The target is a ParB/Sulfiredoxin domain-containing protein, with this sequence: MTNVITISSQKFLDEEIVAEKIAAEDFTVFVSPSFEIDGEEYRLMLDGHHSFAAAKEAGVEPVIIEQDGTDNDTICLLNAGNIDDFLAVNRNDCDFYDISTGRDVW

The starting design is a 72-residue minibinder: SREKIREIAEEQEILIERMTRRFRKEVRKVRRKHSPERSPEVISLMIKQFRKRVNEYNRMFDRALERARREQ

Predicted complex (target, then binder):
């Protein structure tokens, strides 16, 4: 069983939305299927960035839900093996970073 | 305060501009990587995702600006 590195391309957060997520106890995070780059396994956080921050602030483990192509149509690129295109389509406000360390990947 | 409102609006402009520059750079890479028949499909998805993200960010900044105006 390999360790899967969860990455994100969103650093901007609204603190009020984080507070709303804490109050609602909404700690659900949506991730892509995993993919391999240079021998390491990754998955991309597709949604729930405020819920992830809320879970961290509340000291609670987030609920991780893997999406498929019916949930997010960009996943079709990943399923076809087009990892570079999948990442390009999902790049948001920053370079991709490891959510556990905060350090850019690649 | 009026200064806080200015700071939020400036942050919004900087962030959206950075996202737009990244988007244009990624589009150029996709165009060079793929055939003319394949690249429109990928670019169409890129445009859809970019518009969605910009709309989400603009909504977040609208909320932040509204809060700052109420605090004047």
């Amino acid at each position: 069983m390999t360790n899967v590195i969860t990455i994100s391309s969103q650093k901007f957060l609204d603190e009020e939305i984080v507070a709303e997520k804490i109050a609602a106890e909404d700690f659900t995070v949506f991730v892509s299927p995993s993919f391999e780059i240079d021998g390491e396994e990754y998955r991309l956080m597709l949604d729930g960035h405020h819920s992830f921050a809320a879970a961290k602030e509340a000291g609670v483990e987030p609920v991780i839900i893997e999406q498929d192509g019916t949930d997010n149509d960009t996943i079709c690129l990943l399923n076809a093996g087009n990892i570079d295109d999948f990442l390009a389509v999902n790049r948001n406000d920053c370079d991709f970073y490891d959510i556990s360390t905060g350090r850019d990947v690649w | 305060s009026r200064e806080k409102i200015r700071e939020i609006a400036e942050e919004q402009e900087i962030l959206i501009e950075r996202m737009t520059r990244r988007f244009r750079k990624e589009v150029r890479k996709v165009r060079r990587k793929h055939s003319p028949e394949r690249s429109p499909e990928v670019i169409s998805l890129m445009i859809k995702q970019f518009r969605k993200r910009v709309n989400e960010y603009n909504r977040m900044f609208d909320r932040a600006l509204e809060r700052a105006r109420r605090e004047q």

The site on the target combines helical residues, including Glu16, Ile17, Glu20, Asp73, Asp84, Asp85, Ala88 and Val89, with loop residues such as Phe12, Asp14 and the stretch from Arg91 to Cys94. The binder lays two helices against this largely acidic surface. Every structure here, and every gain, loss or tie, is computed rather than measured. Each step makes substitutions in the incumbent, the best design so far.

Should a binder with Met19 to Ile, Leu45 to Phe and Met46 to Pro go forward to affinity maturation?

Prediction: No; it seems to undermine binding. In the binder's first helix, Ile19 gives up methionine's contact with target Asp93. In the second, Phe45 leaves target Leu77 and Val89 for Leu46, Asn72 and Asp73, while Pro46 keeps Val89 and adds Thr74. The whole pose shifts. Proline can distort a helix and phenylalanine needs more room than leucine, but neither can be singled out.

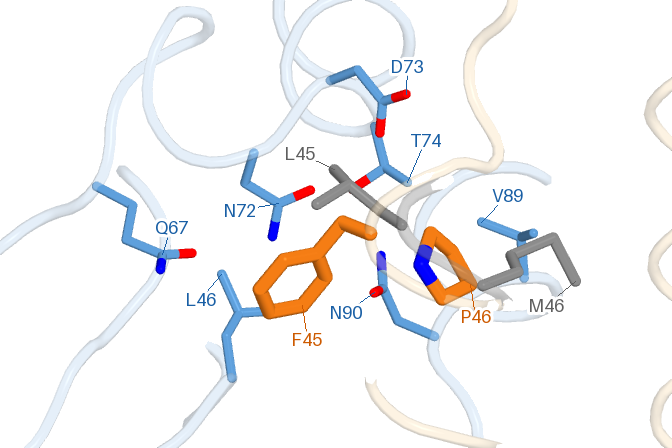
Leu45 to Phe and Met46 to Pro near target Leu46, Asp73 and Val89, with the old binder laid onto the new pose; old side chains are gray, new ones orange and target residues blue. In every panel, a dashed line is a polar contact in that particular model; the discussion ignores those that don't recur across predictions.

With Met19 to Gln, Lys33 to Arg and Met60 to Arg, does the binder gain or lose affinity against the incumbent?

Prediction: It loses affinity. Binder Gln19 trades contact with target Asp93 for a hydrogen bond to Asn92. Arg33 keeps a salt bridge to target Asp85 but now merely rests against Asp84. Arg60, in the second helix, adds target Asp14 to its neighbours, yet brings a charge beside the nonpolar Phe12 and Ile17. That mismatch is one possible cause among the three substitutions.

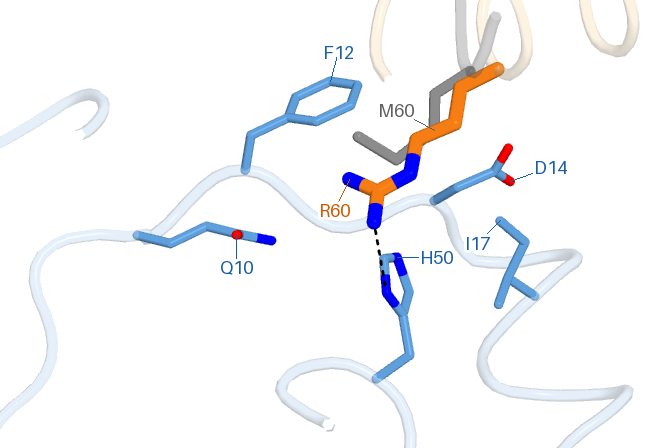
Met60 to Arg beside target Phe12, Asp14 and Ile17.

Is binding diminished by Arg22 to His, Val42 to Ile and Phe61 to Met?

Prediction: No, it is essentially undiminished. Binder Arg22, in the first helix, pairs with target Asp95 but sits near the equally positive Arg91. Histidine drops both the bridge and the repulsion, hydrogen-bonding to Arg91 and lying along Asp93 and Cys94, so the changes may cancel. Ile42 only grazes target Asp85 and Val89, and Met61 takes over phenylalanine's contact with target Phe12.

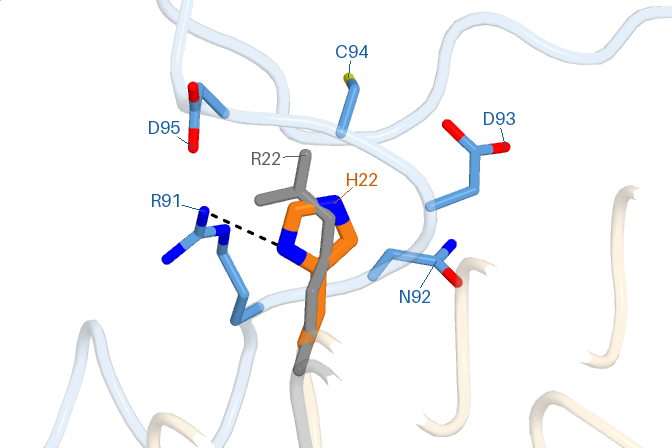
Arg22 to His against the target stretch from Arg91 to Asp95.

Is the combined effect of Arg22 to Thr, Glu26 to Asn and Arg67 to Tyr positive, negative or null?

Prediction: Negative. The short binder Thr22 touches only target Arg91, no longer reaching Cys94 or Asp95. Asn26 stays against target Ala88 but loses the salt bridge to Arg91. Late in the second helix, Tyr67 rests on target Glu16 without arginine's bridges to it and Asp14. Reduced coverage and lost charge pairs may add up.

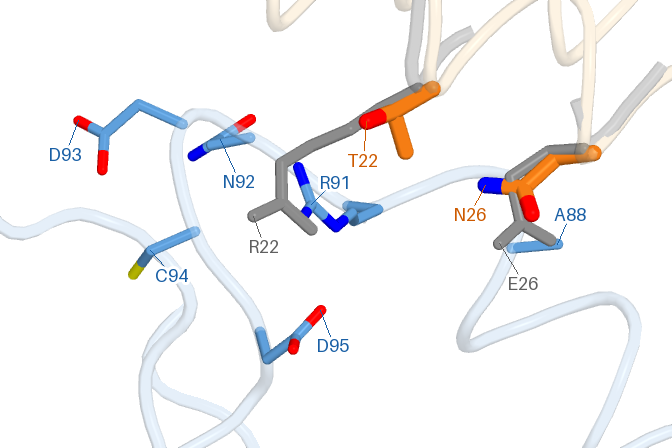
Arg22 to Thr and Glu26 to Asn near target Ala88, Arg91 and Cys94.

Do Leu15 to Ala, Lys48 to Gly and Arg53 to Asp belong in the next round?

Prediction: No; they seem to undermine binding severely. Binder Ala15 cannot reach target Phe12 and Asp93 as leucine does. Gly48 forfeits the salt bridge to target Asp73 and puts a flexible residue within a helix. Asp53 still touches target Asn92, but turns a positive charge negative opposite an acidic surface. Binder Tyr57 also loses hold of Asn92. All could contribute.

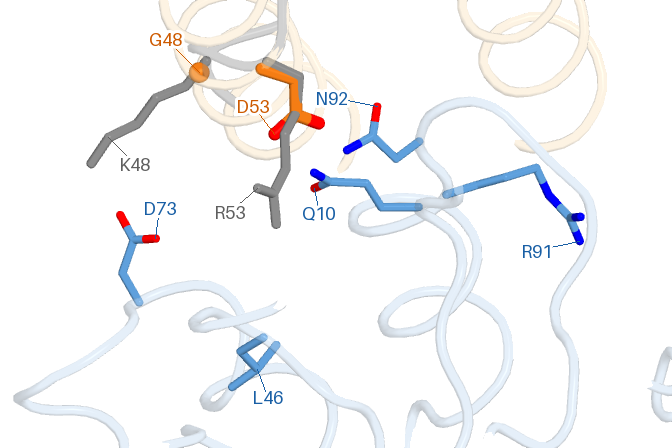
Arg53 to Asp and Lys48 to Gly near target Asp73, Arg91 and Asn92.

Does affinity rise or fall with Leu15 to Phe, Lys48 to Glu and Arg63 to Asp?

Prediction: It falls. Binder Phe15 preserves leucine's contacts with target Phe12 and Asp93, so suspicion turns to the charge reversals in the second helix. Glu48 faces target Asp73 with a like charge where lysine forms a salt bridge, and Asp63 abandons the bridge to target Glu20.

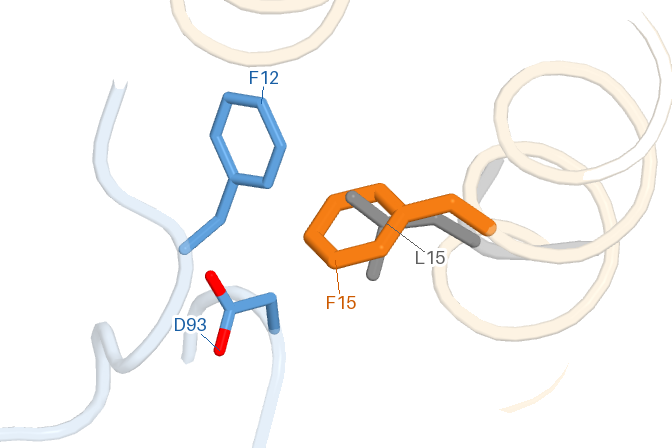
Leu15 to Phe beside target Phe12 and Asp93.

Do Arg22 to Ile, Glu26 to Pro and Tyr57 to His weaken binding?

Prediction: No, it stays about the same. Binder Ile22 covers target Arg91, Asp93 and Cys94 without a competing charge. Pro26 loses the salt bridge to Arg91, though both new residues make backbone hydrogen bonds with it. His57 keeps tyrosine's hydrogen bonds to target Asn92 and Asp93 and its contact with Gln10 and Phe12. Elsewhere, binder Lys33 loses its bridges while Lys25 gains one to target Asp95, so gains may offset losses.

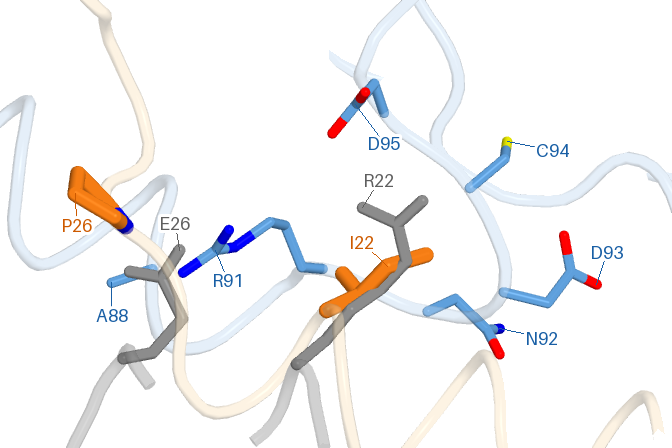
Arg22 to Ile and Glu26 to Pro near target Ala88, Arg91, Asp93 and Cys94.

What is the effect of Met60 to Ile on affinity: positive, negative or null?

Prediction: Positive. Binder Ile60 retains methionine's contacts with target Phe12 and Ile17 and adds Asp14. Arginine touches the same residues in the second step, so the extra neighbour is probably not the whole explanation. A compact, less flexible, nonpolar side chain plausibly fits this patch better. The variant becomes the incumbent.

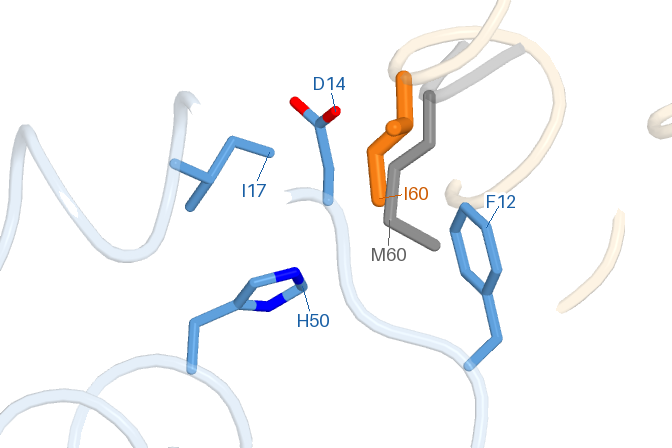
Met60 to Ile among target Phe12, Asp14, Ile17 and His50.

Should Gln49 to Glu go into affinity maturation?

Prediction: Optional; binding seems unaffected. Binder Glu49, in the second helix, has much the same shape as glutamine and still lies against target Thr74 and Val89. Its new charge near target Asp73 carries no evident cost. The incumbent stays.

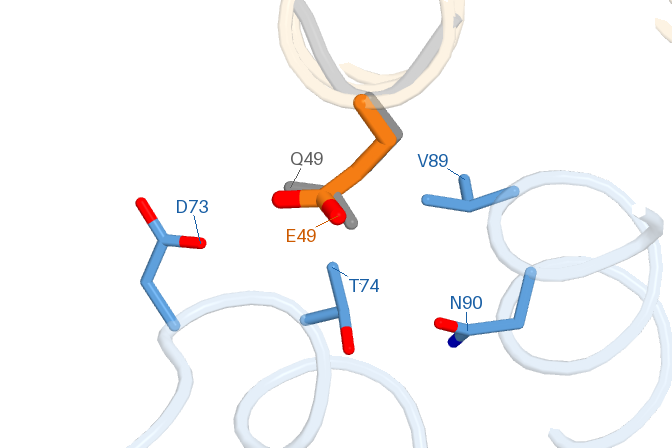
Gln49 to Glu near target Asp73, Thr74 and Val89.

Does the incumbent gain or lose affinity when Arg22 to Ile, Met46 to Ile and Gln49 to Glu come together?

Prediction: It gains affinity. Binder Ile22 gives up arginine's salt bridge to target Asp95 and hydrogen bond to Asp93, but removes the repulsion with Arg91 and nestles against Arg91, Asp93 and Cys94. Ile46 keeps methionine's place on target Ala88 and Val89. Binder Arg38 replaces Lys33 as the salt-bridge partner of target Asp85. Glu49 sits as it does when tried alone, where it is neutral, so the isoleucines are the likelier source of the gain, though neither is isolated. All three substitutions enter the new incumbent.

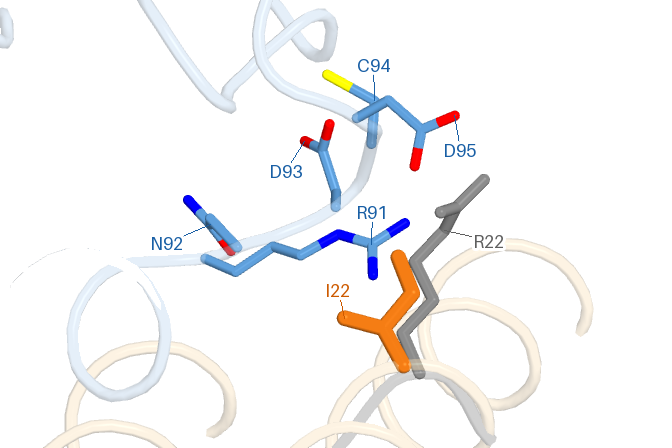
Arg22 to Ile along target Arg91, Asp93, Cys94 and Asp95.

Is binding diminished in the Ile46 to Asn variant?

Prediction: Yes, greatly. The variant yields no reliable bound arrangement, so its contacts cannot be read. Binder Ile46 covers the nonpolar side chains of target Ala88 and Val89. Asparagine is similar in size but polar, and would probably be buried there without good hydrogen-bond partners. This lone substitution suggests that position 46 is a hydrophobic anchor.

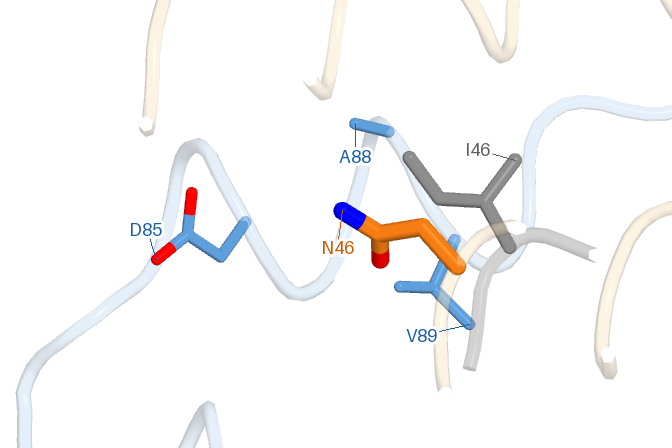
Ile46 to Asn near target Asp85, Ala88 and Val89, with the variant laid onto the earlier design's pose.

Taken together, are Ala9 to Leu, Arg53 to Lys and Tyr57 to Phe positive, negative or null for affinity?

Prediction: Null. Binder position 9 makes no lasting contact with either side chain. Lys53 keeps arginine's hydrogen bonds to the target backbone at Val89 and Arg91 and adds Asn90. Phe57 loses the hydrogen bonds to target Asn92 and Asp93 but stays against Gln10 and Phe12. Keeping the charge and the ring may be enough.

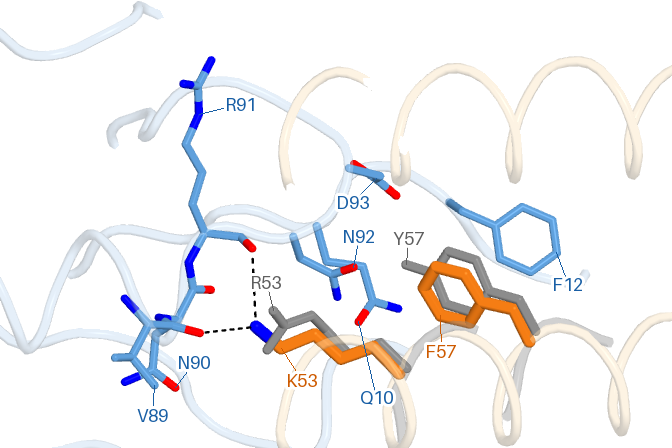
Arg53 to Lys and Tyr57 to Phe near target Gln10, Phe12 and Val89 through Asp93.

Should Glu41 to Gly, Arg53 to Lys and Ala64 to Met advance?

Prediction: Optional; binding seems unchanged. Binder position 41 stays clear of the target before and after. This time Lys53 only leans on target Asn92, without the backbone hydrogen bonds, while Met64 reaches target Asp14, which alanine does not. A loss might be masking a gain.

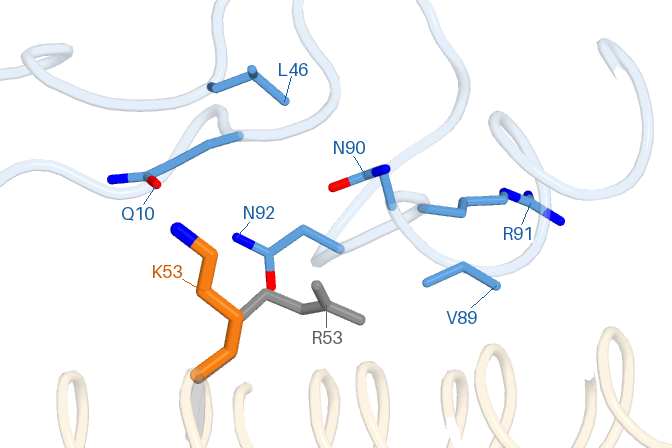
Arg53 to Lys near target Val89, Asn90, Arg91 and Asn92.

Does Arg53 to Lys alone gain or lose affinity relative to the incumbent?

Prediction: Neither; affinity is conserved. Binder Lys53 again keeps target Asn92 and lets go of the backbone at Val89 and Arg91, so those hydrogen bonds appear dispensable. A long, positive side chain may be what suits this position, which would also fit the poor showing of the variant containing Asp53.

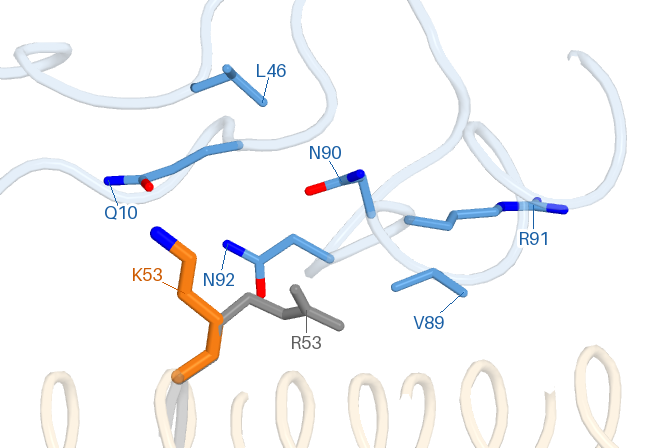
Arg53 to Lys with target Gln10, Leu46 and Val89 through Asn92.

Is binding reduced by Tyr57 to Phe on its own?

Prediction: No, it is undiminished. Without the hydroxyl, binder position 57 no longer hydrogen-bonds to target Asn92 and Asp93, and its ring sits against Gln10, Phe12 and Asn92. Tyrosine, phenylalanine and histidine all meet Gln10 and Phe12, suggesting that the ring matters more than its polar groups.

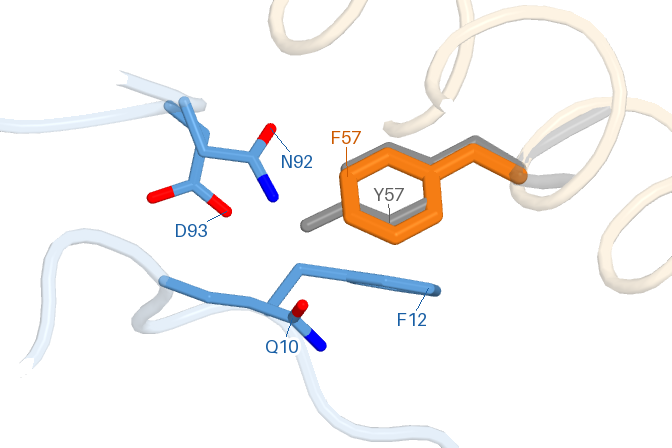
Tyr57 to Phe among target Gln10, Phe12, Asn92 and Asp93.

Is the effect of Ala64 to Met alone positive, negative or null?

Prediction: Null. Binder Met64 extends from the second helix to target Asp14, where alanine makes no steady contact. A nonpolar chain brushing an acidic residue probably buries little useful surface, and the incumbent stays.

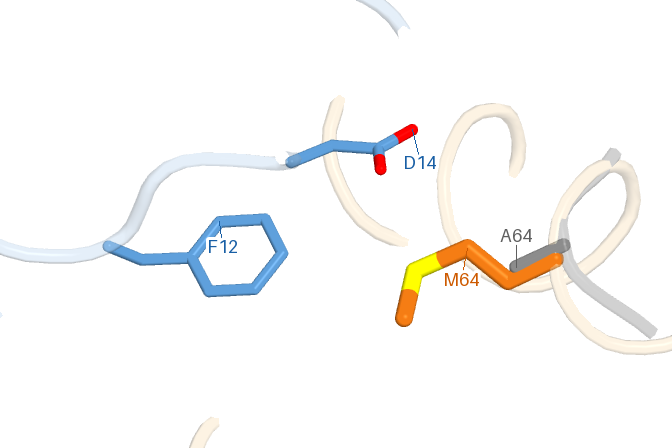
Ala64 to Met near target Phe12 and Asp14.

The best design overall carries Arg22 to Ile, Met46 to Ile, Gln49 to Glu and Met60 to Ile. It has a confidently modelled interface and is predicted to bind better than the start. Its sequence is: SREKIREIAEEQEILIERMTRIFRKEVRKVRRKHSPERSPEVISLIIKEFRKRVNEYNRIFDRALERARREQ

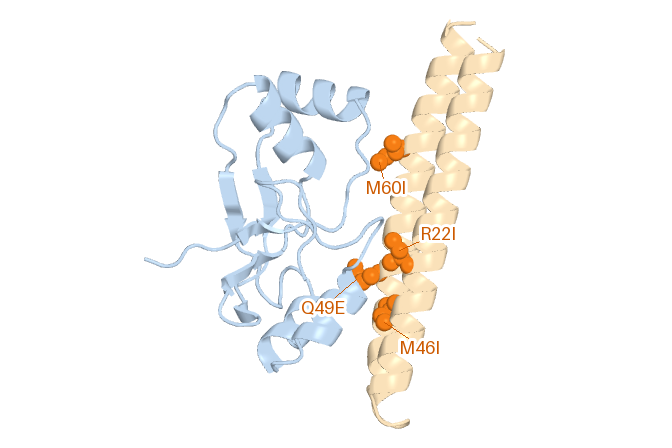
The final complex, target pale blue and binder pale orange, with side chains that differ from the start as orange spheres.

What, then, does this target want? The predictions favor nonpolar binder side chains at position 46, over target Ala88 and Val89, and at 60, against target Phe12 and Ile17. Isoleucine suits both. With less direct evidence, they favor isoleucine at 22 along target Arg91 to Cys94, and keeping binder Leu15, Met19 and Leu45. A ring at binder 57 and either arginine or lysine at 53 serve well, while Glu49 and a larger residue at 64 appear optional.

The predictions also favor keeping binder Lys48, Arg63 and Arg67 opposite target Asp73, Glu20 and Asp14, although these are only changed in combinations. The clearest thing to avoid is a polar residue such as asparagine at binder 46. Proline at 46, arginine at 60, short side chains at 15 or 22, and acids at 48, 53 or 63 are also suspect, since each appears only in combinations predicted to bind more weakly.